User: Here are the two sequences.
The target, a peptidase M15A C-terminal domain-containing protein, or possibly one domain of it: MQMDIEFMERLEDLRGAYDKPMPVTSGYRCSNHNASVSKTGPSGPHTTGKAVDIQVSGEDAHKLMTLALYHGFTGVGVRQRGPHQARFLHLDTLEADAKRPRPTLWSY
The starting binder, a nanobody: EVQLVESGGGLVQTGDSLRLSCAASGSIFRYYSMAWFRQAPGKQRELVARVLSNGKTRYADFAKVRFTISRDTAKQTVYLQMSSLRPEDTAVYYCAVIVGINRYWGQGTQVTVSS

This is the structural model for those sequences.
């Protein structure tokens, strides 16, 4: 399973607007791997090829989140506590369904 | 506000080449993908080619061999070089700016390919 092409193009445009290093710490995960590392089980956002985690903190996280909302990322998860290198934003372009609201923001 | 002006369309013969141009205005042109779409009578508008803000390109299957999209950031212009044109390429060609989920369209330029 691969990353979604339209998602990757949207992400590339976001990277251009952000214009800073944007370290991806998680991308596509297969169902077995996602179930082992995430509480979302075998069908979480990273299993769709339309989700990414970006290592980012502080002022940069604020800028990146602002641009991501403008660029149509519908799911935003925020981890901005703990060690600096463990802070990240989750970004996805999933649509709402019965068990997953979108657009939405959450914290870890 | 983004404004898009297409040019370069016209009537050509099968086998001819044609270059479409799209001049864009707006303060953040360099941050977004540009694309060409086309719409034949009675059909849905379809992607022809997309060029990302970083210069990477993607083509519809029918366009991969015969068409080339490019952009000139300094002139805020995107081009579509079309070669080996066929009657089935007859359509109104639209320039677009892709901003997240939104598409901003020009008014289109007619391309007609006679046999």
């Amino acid at each position: 399973m691969q990353m979604d092409i339209e998602f990757m193009e949207r992400l590339e445009d976001l990277r251009g607007a952000y214009d800073k290093p944007m370290p991806v710490t998680s991308g596509y995960r297969c169902s077995n791997h996602n179930a082992s590392v995430s509480k979302t089980g075998p069908s979480g956002p990273h299993t769709t090829g339309k989700a990414v985690d970006i290592q980012v903190s502080g002022e940069d996280a604020h800028k990146l989140m602002t641009l991501a909302l403008y660029h149509g990322f519908t799911g935003v998860g925020v981890r901005q506590r703990g060690p600096h290198q463990a802070r990240f934003l989750h970004l996805d372009t999933l649509e709402a369904d019965a068990k997953r609201p979108r657009p939405t923001l959450w914290s870890y | 506000e983004v404004q898009l002006v297409e040019s370069g369309g016209g009537l050509v013969q099968t086998g001819d080449s044609l270059r479409l141009s799209c001049a864009a205005s707006g303060s953040i042109f360099r941050y977004y993908s540009m694309a060409w779409f086309r719409q034949a009578p009675g059909k849905q508008r379809e992607l022809v080619a997309r060029v990302l803000s970083n210069g990477k390109t993607r083509y519809a299957d029918f366009a991969k061999v015969r068409f080339t999209i490019s952009r000139d950031t300094a002139k805020q212009t995107v081009y579509l070089q079309m070669s080996s044109l066929r009657p089935e390429d007859t359509a109104v060609y639209y320039c677009a700016v892709i901003v997240g989920i939104n598409r901003y369209w020009g008014q289109g330029t007619q391309v007609t390919v006679s046999s």
What is the site like?

Advisor: One helical stretch of the target presents Glu9, Arg10, Glu12, Asp13, Gly16 and Ala17, with Asp19 in a loop beyond it. Another presents Leu67, Leu69, Tyr70 and His71. Gly72, Phe73 and Pro103 lie in loops, and Thr74 in a strand. Numbering is sequential along each chain, without an antibody scheme. Every structure here, and every gain, loss or tie, is a computed estimate rather than a measurement.

User: What happens with R58K/G100L in the nanobody?

Advisor: The variant is a poorer predicted binder than the start. It trades one positive side chain for another in CDR2 and replaces a flexible CDR3 glycine with leucine. Neither design settles into a reliable position on the target, so contacts cannot explain the difference. The start remains the current lead.

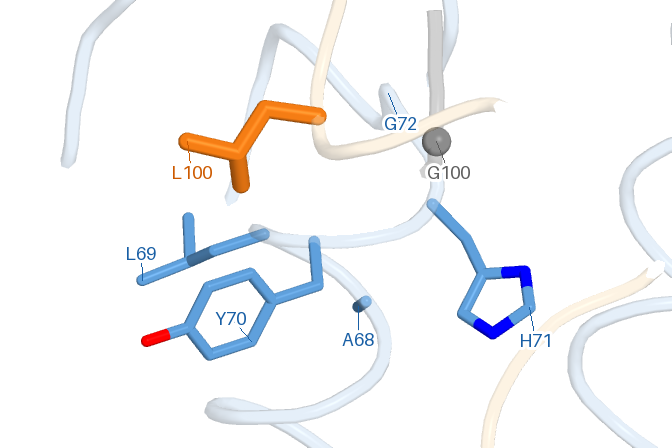
G100L near target Leu69, Tyr70 and His71, with the old binder laid onto the new pose, the old side chain gray, the new one orange and target residues blue. Each close-up shows one of several predicted models, with close polar atoms joined by dashes; some don't hold up in repeat predictions, and the text doesn't count them.

User: And Y31Q/S33Q?

Advisor: This step is inferior by the score and is dropped. Flexible, polar glutamines replace an aromatic ring and a small hydroxyl side chain in CDR1. The docking stays too uncertain to say why it fares worse.

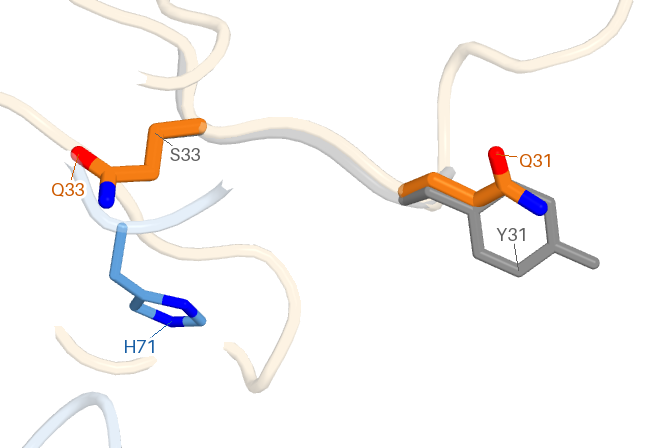
Y31Q/S33Q and target His71, with the old binder laid onto the new pose.

User: How about Y31F/N54Y?

Advisor: It is predicted to be harmful, so the start stays. CDR1 loses a hydroxyl and CDR2 gains a large ring, again with no dependable pose to interpret.

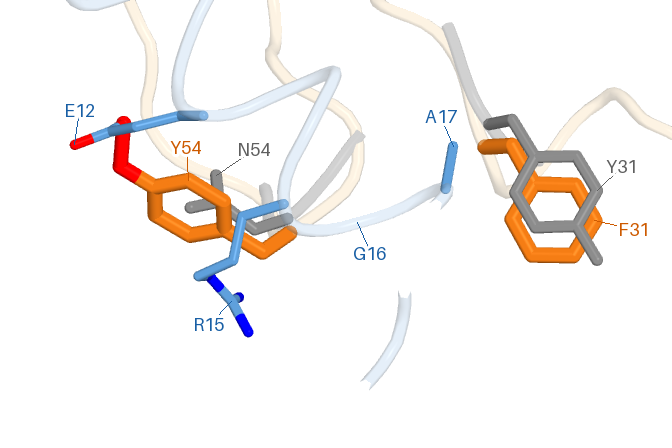
Y31F/N54Y with target Glu12, Arg15, Gly16 and Ala17.

User: What does Y32F/G100R do?

Advisor: It gives a far better predicted binder and becomes the current lead. A credible pose now appears. In CDR1, Phe32 rests against target Tyr70 and His71. In CDR3, Arg100 lies against that same tyrosine, and their backbones form a hydrogen bond.

Phenylalanine suits an aromatic surface, while arginine offers a long chain for packing and may make the loop less floppy than glycine did. The swaps arrive together, so neither can claim the gain alone.

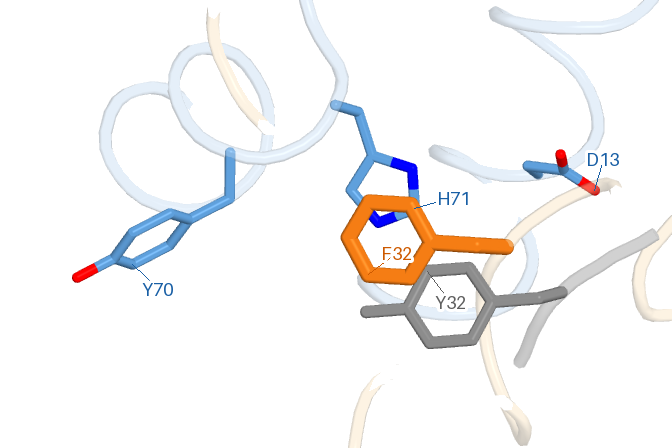
Y32F with target Asp13, Tyr70 and His71.

User: What about I98R/I101F, both in CDR3?

Advisor: This pair is predicted to be helpful and is carried forward. The binder's Ile98 only grazed target Arg10. Arg98 packs against it, despite their like charges, and forms salt bridges with target Glu6 and Glu9. Ile101 only brushed target Thr74 and Pro103, whereas Phe101 lies against both and against Gly72, whose lack of a side chain leaves room for a ring.

The pose also shifts. The binder's Arg50 exchanges its salt bridge with Glu9 for bridges with Glu12 and Asp13. Its Tyr31 leaves Ala17 and gains a backbone hydrogen bond to His71, while Ser33 loses its backbone bond to Asp13. Fuller packing and better charge pairing plausibly both contribute.

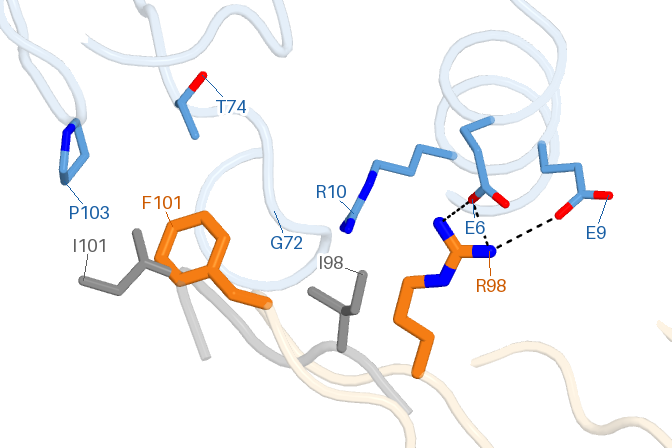
I98R/I101F with target Glu6, Glu9, Arg10, Gly72, Thr74 and Pro103.

User: How does N54L/F101Y compare?

Advisor: It is far inferior by the score, and the current lead stands. Leu54 in CDR2 touches target Gly16 as asparagine did, and Tyr101 keeps the packing of phenylalanine. The visible changes lie elsewhere. The binder's Ser53 loses its hydrogen bonds to the backbone of Gly16 and Ala17, Arg50 trades Asp13 for Glu9, and Ser33 regains its backbone bond to Asp13. This suggests that CDR2 sits less well on the helix, without proving which swap is responsible.

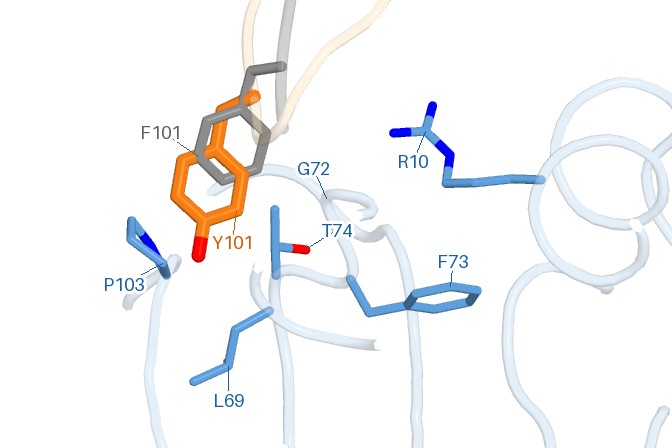
F101Y with target Arg10, Gly72, Thr74 and Pro103.

User: And Y31L/V99A?

Advisor: The result is a poorer predicted binder, which is set aside. The binder's Tyr31 packed against target Leu67. Leu31 meets Tyr70 instead and keeps the backbone bond to His71. Position 99 in CDR3 only skims Tyr70, as either valine or alanine. Losing Leu67 may matter, though the smaller residue at 99 could also give its own loop less support.

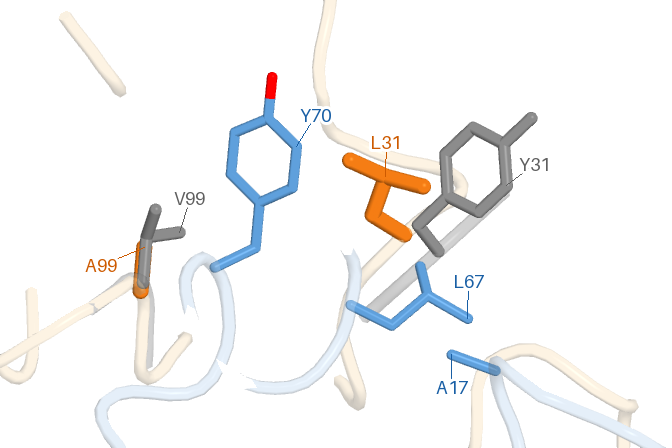
Y31L/V99A with target Ala17, Leu67 and Tyr70.

User: What comes of S33H/R58K?

Advisor: The step is predicted to be very harmful and is discarded. In the current lead, Ser33 hydrogen-bonds to target Asp13, and Arg58 both packs against Glu12 and forms a salt bridge with it. The variant has no trustworthy pose. Histidine may be too large for the serine's place, and lysine keeps the charge but lacks arginine's broad, flat hydrogen-bonding group.

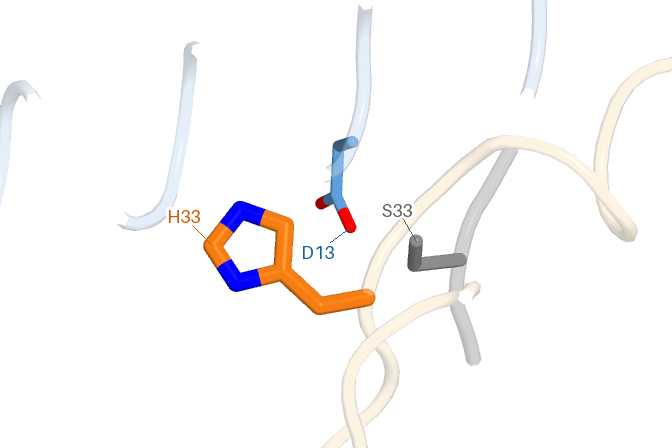
S33H with target Asp13.

User: What about Y31M/R100Y?

Advisor: It is inferior by the score and is not kept. Like leucine, Met31 contacts target Tyr70 in place of Leu67 and retains the backbone bond to His71. Tyr100 preserves the backbone bonds to target Arg10 and Tyr70, but packs on Leu69 instead of Tyr70 and loses arginine's hydrogen bond to the Leu69 backbone. Main-chain bonds thus survive both swaps, which suggests that the cost lies in the side chains.

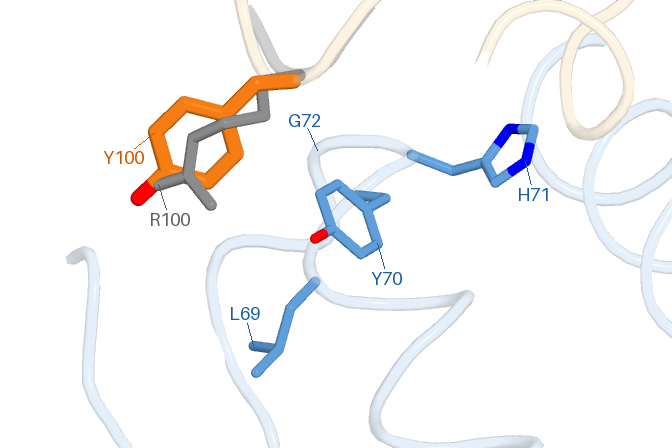
R100Y with target Leu69, Tyr70, His71 and Gly72.

User: And S33N/R50M?

Advisor: This is a much poorer predicted binder, so nothing carries over. Ser33 and Arg50 both engaged target Asp13, and the arginine also paired with Glu12. After the swaps, the binder's placement becomes uncertain. Methionine cannot form salt bridges, and asparagine, though polar, is larger than serine. Disturbing both partners of Asp13 at once is a plausible cause.

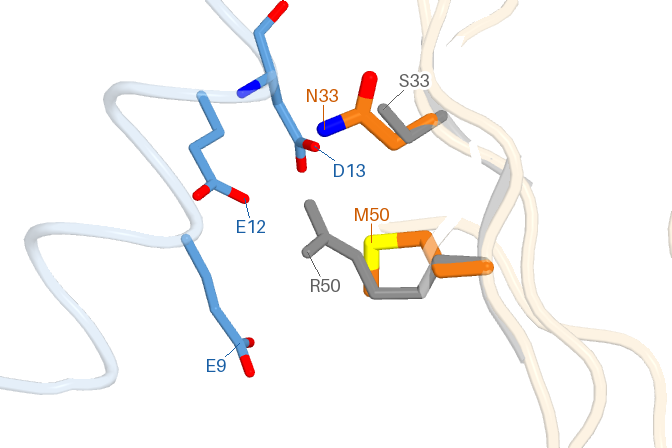
S33N/R50M with target Glu9, Glu12 and Asp13, the variant laid onto the earlier design's pose.

User: How does Y31G/R50Y fare?

Advisor: It is predicted to be strongly harmful, leaving the current lead unchanged. Again no reliable pose emerges. Glycine removes the side chain that met target Leu67 and may loosen CDR1, while tyrosine cannot supply the positive charge that faced Glu12 and Asp13. Either loss could contribute.

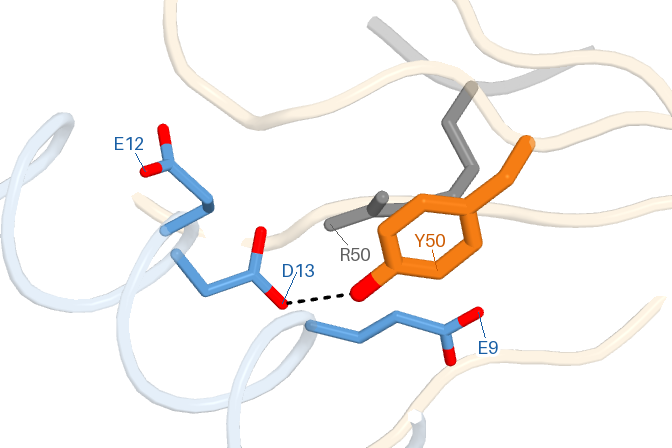
R50Y with target Glu9, Glu12 and Asp13.

User: What happens with F32Y/R98Q?

Advisor: The variant is inferior by the score and is dropped. Tyr32 still touches target His71, but hydrogen-bonds to the backbone of Tyr70 instead of packing against that residue. Gln98 hydrogen-bonds to target Arg10, removing the like-charge encounter, but gives up the salt bridges with Glu6 and Glu9.

The pose shifts too. The binder's Arg50 leaves Glu12 and Asp13 for Glu9, and Ser53 loses its bond to Gly16. Tyr31 regains Ala17, and Ser33 its backbone bond to Asp13. The new hydrogen bonds apparently do not repay the lost packing and charge pairs.

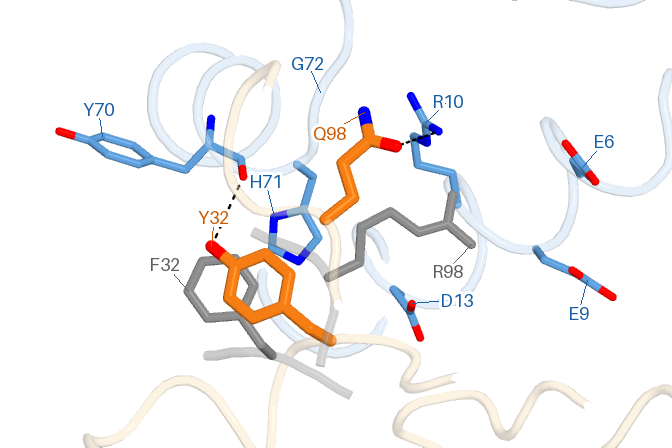
F32Y/R98Q with target Glu6, Glu9, Arg10, Tyr70 and His71.

User: And R100F/F101Y?

Advisor: By the score it is far inferior, and it is not kept. Phe100 retains the backbone bonds to target Arg10 and Tyr70 and packs on Leu69 and Tyr70, but cannot make arginine's side-chain bond to the Leu69 backbone. Tyr101 holds Gly72 and Thr74 while losing Pro103. These modest changes do not explain so large a drop, though both aromatic replacements for Arg100 have now appeared in weaker-scoring designs.

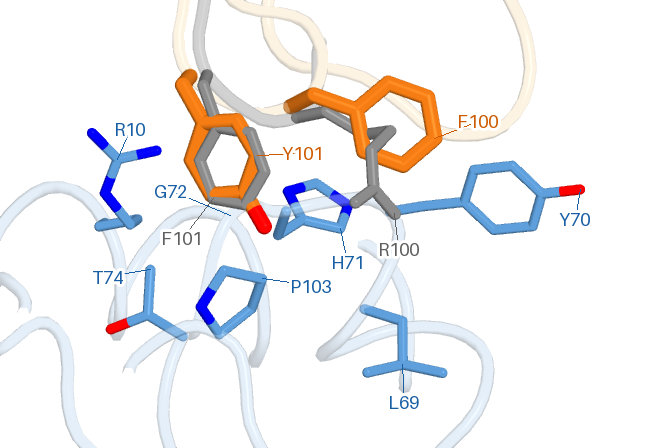
R100F/F101Y with target Leu69, Tyr70, Gly72, Thr74 and Pro103.

User: What does S53A/F101Y do?

Advisor: It yields a better predicted binder, the new current lead. Ala53 gives up serine's hydrogen bonds to the backbone of target Gly16 and Ala17 and simply packs against Ala17. Its neighbor Asn54 gains a backbone-to-backbone bond with Gly16, along with packing and a hydrogen bond at target Asp19. Tyr101 again covers Gly72 and Thr74 without Pro103.

A small nonpolar residue may let CDR2 settle more favorably at the helix end. F101Y also appeared in two much poorer variants, so its effect seems to depend on its partner, or the partners drove those outcomes. Neither swap is tested alone.

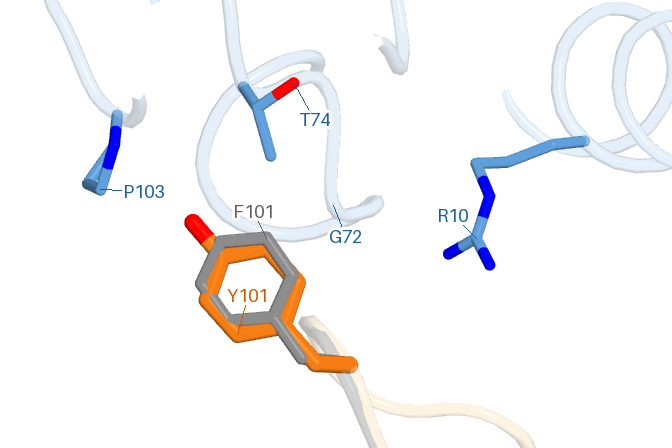
F101Y with target Arg10, Gly72, Thr74 and Pro103.

User: How about Y31I/S33T?

Advisor: These swaps are predicted to be helpful, and both join the current lead. Ile31 keeps tyrosine's contact with target Leu67 and its backbone bond to His71, and adds packing on Tyr70. Leucine and methionine had reached Tyr70 only at the expense of Leu67. Thr33 hydrogen-bonds to and packs against Asp13, as serine does in the preceding design. Both new side chains branch close to the backbone, which might also steady CDR1.

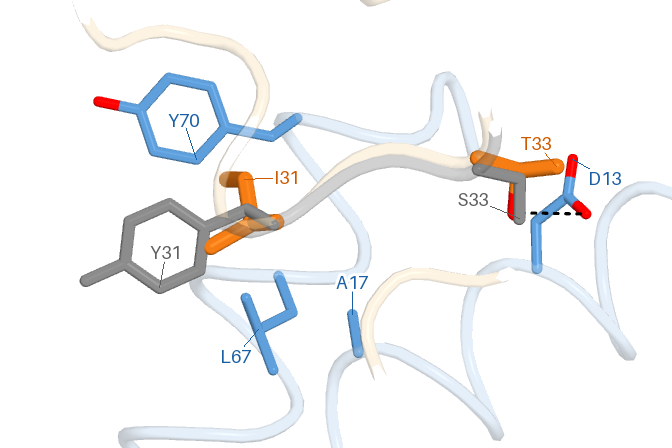
Y31I/S33T with target Asp13, Ala17, Leu67 and Tyr70.

User: And R50L/N54D?

Advisor: The pair makes a poorer predicted binder and is set aside. Arg50 packed on target Glu9 and paired with Glu12 and Asp13, whereas Leu50 makes no lasting contact. Asp54 keeps the backbone bond to Gly16 and the packing on Gly16 and Asp19, but replaces the hydrogen bond to Asp19 with a close approach of negative charges. The binder's Thr33 also loses its packing on Asp13. Both swaps seem to worsen the match to an acidic surface.

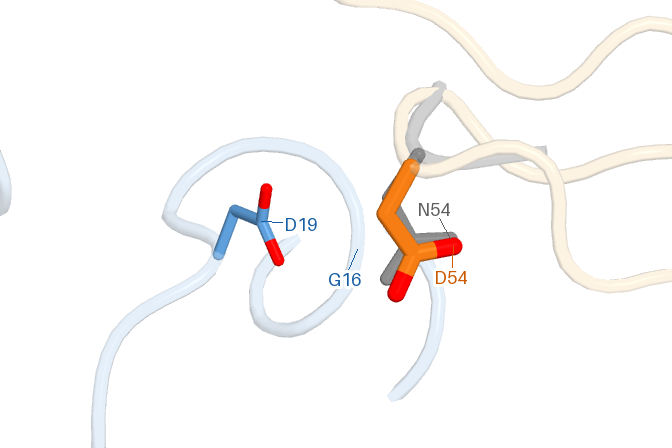
N54D with target Gly16 and Asp19.

User: What about N54Y/R98Q?

Advisor: It is predicted to be very harmful, and the current lead stays. No convincing pose remains. Tyrosine may be too bulky where Asn54 met target Gly16 and Asp19. Arg98 by now packs against target Arg10 without its earlier salt bridges, so losing those cannot explain this result. R98Q kept a pose when paired with F32Y, which casts some suspicion on Tyr54, although the background differs.

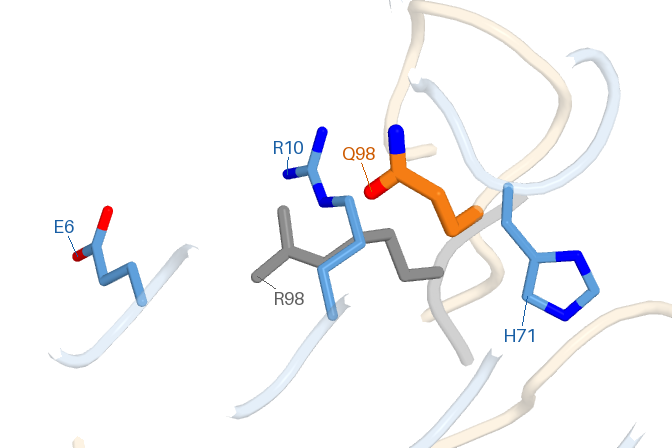
R98Q with target Glu6, Arg10 and His71.

User: Which design is best overall?

Advisor: The one carrying Y31I/Y32F/S33T/S53A/I98R/G100R/I101Y. It is a far better predicted binder than the start, with a confidently modelled interface.
Its sequence is: EVQLVESGGGLVQTGDSLRLSCAASGSIFRIFTMAWFRQAPGKQRELVARVLANGKTRYADFAKVRFTISRDTAKQTVYLQMSSLRPEDTAVYYCAVRVRYNRYWGQGTQVTVSS

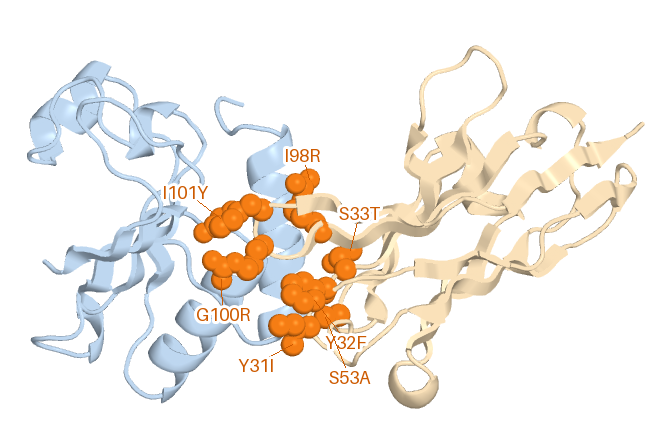
The whole final complex, with the target pale blue, the binder pale orange and side chains that differ from the start as orange spheres.

User: So what does this target want from a binder?

Advisor: The predictions favor nonpolar packing around target Leu67, Tyr70 and His71, supplied by Ile31 and Phe32. In CDR3, they favor Arg100 along Tyr70, an aromatic ring at 101 over Gly72 and Thr74, and Arg98 against Arg10, despite the shared charge.

On the acidic helix, they favor Arg50 facing Glu12 and Asp13, Arg58 facing Glu12, and a small hydroxyl side chain at 33 for Asp13. Toward the helix end, Leu52 packs on Glu12 and Gly16, little Ala53 meets Ala17, and neutral, polar Asn54 bonds to Gly16 and Asp19.

They disfavor removing those arginines, enlarging position 33 beyond threonine, and putting a bulky or acidic residue at 54. Since every step changes two residues, these preferences are inferences from pairs of swaps.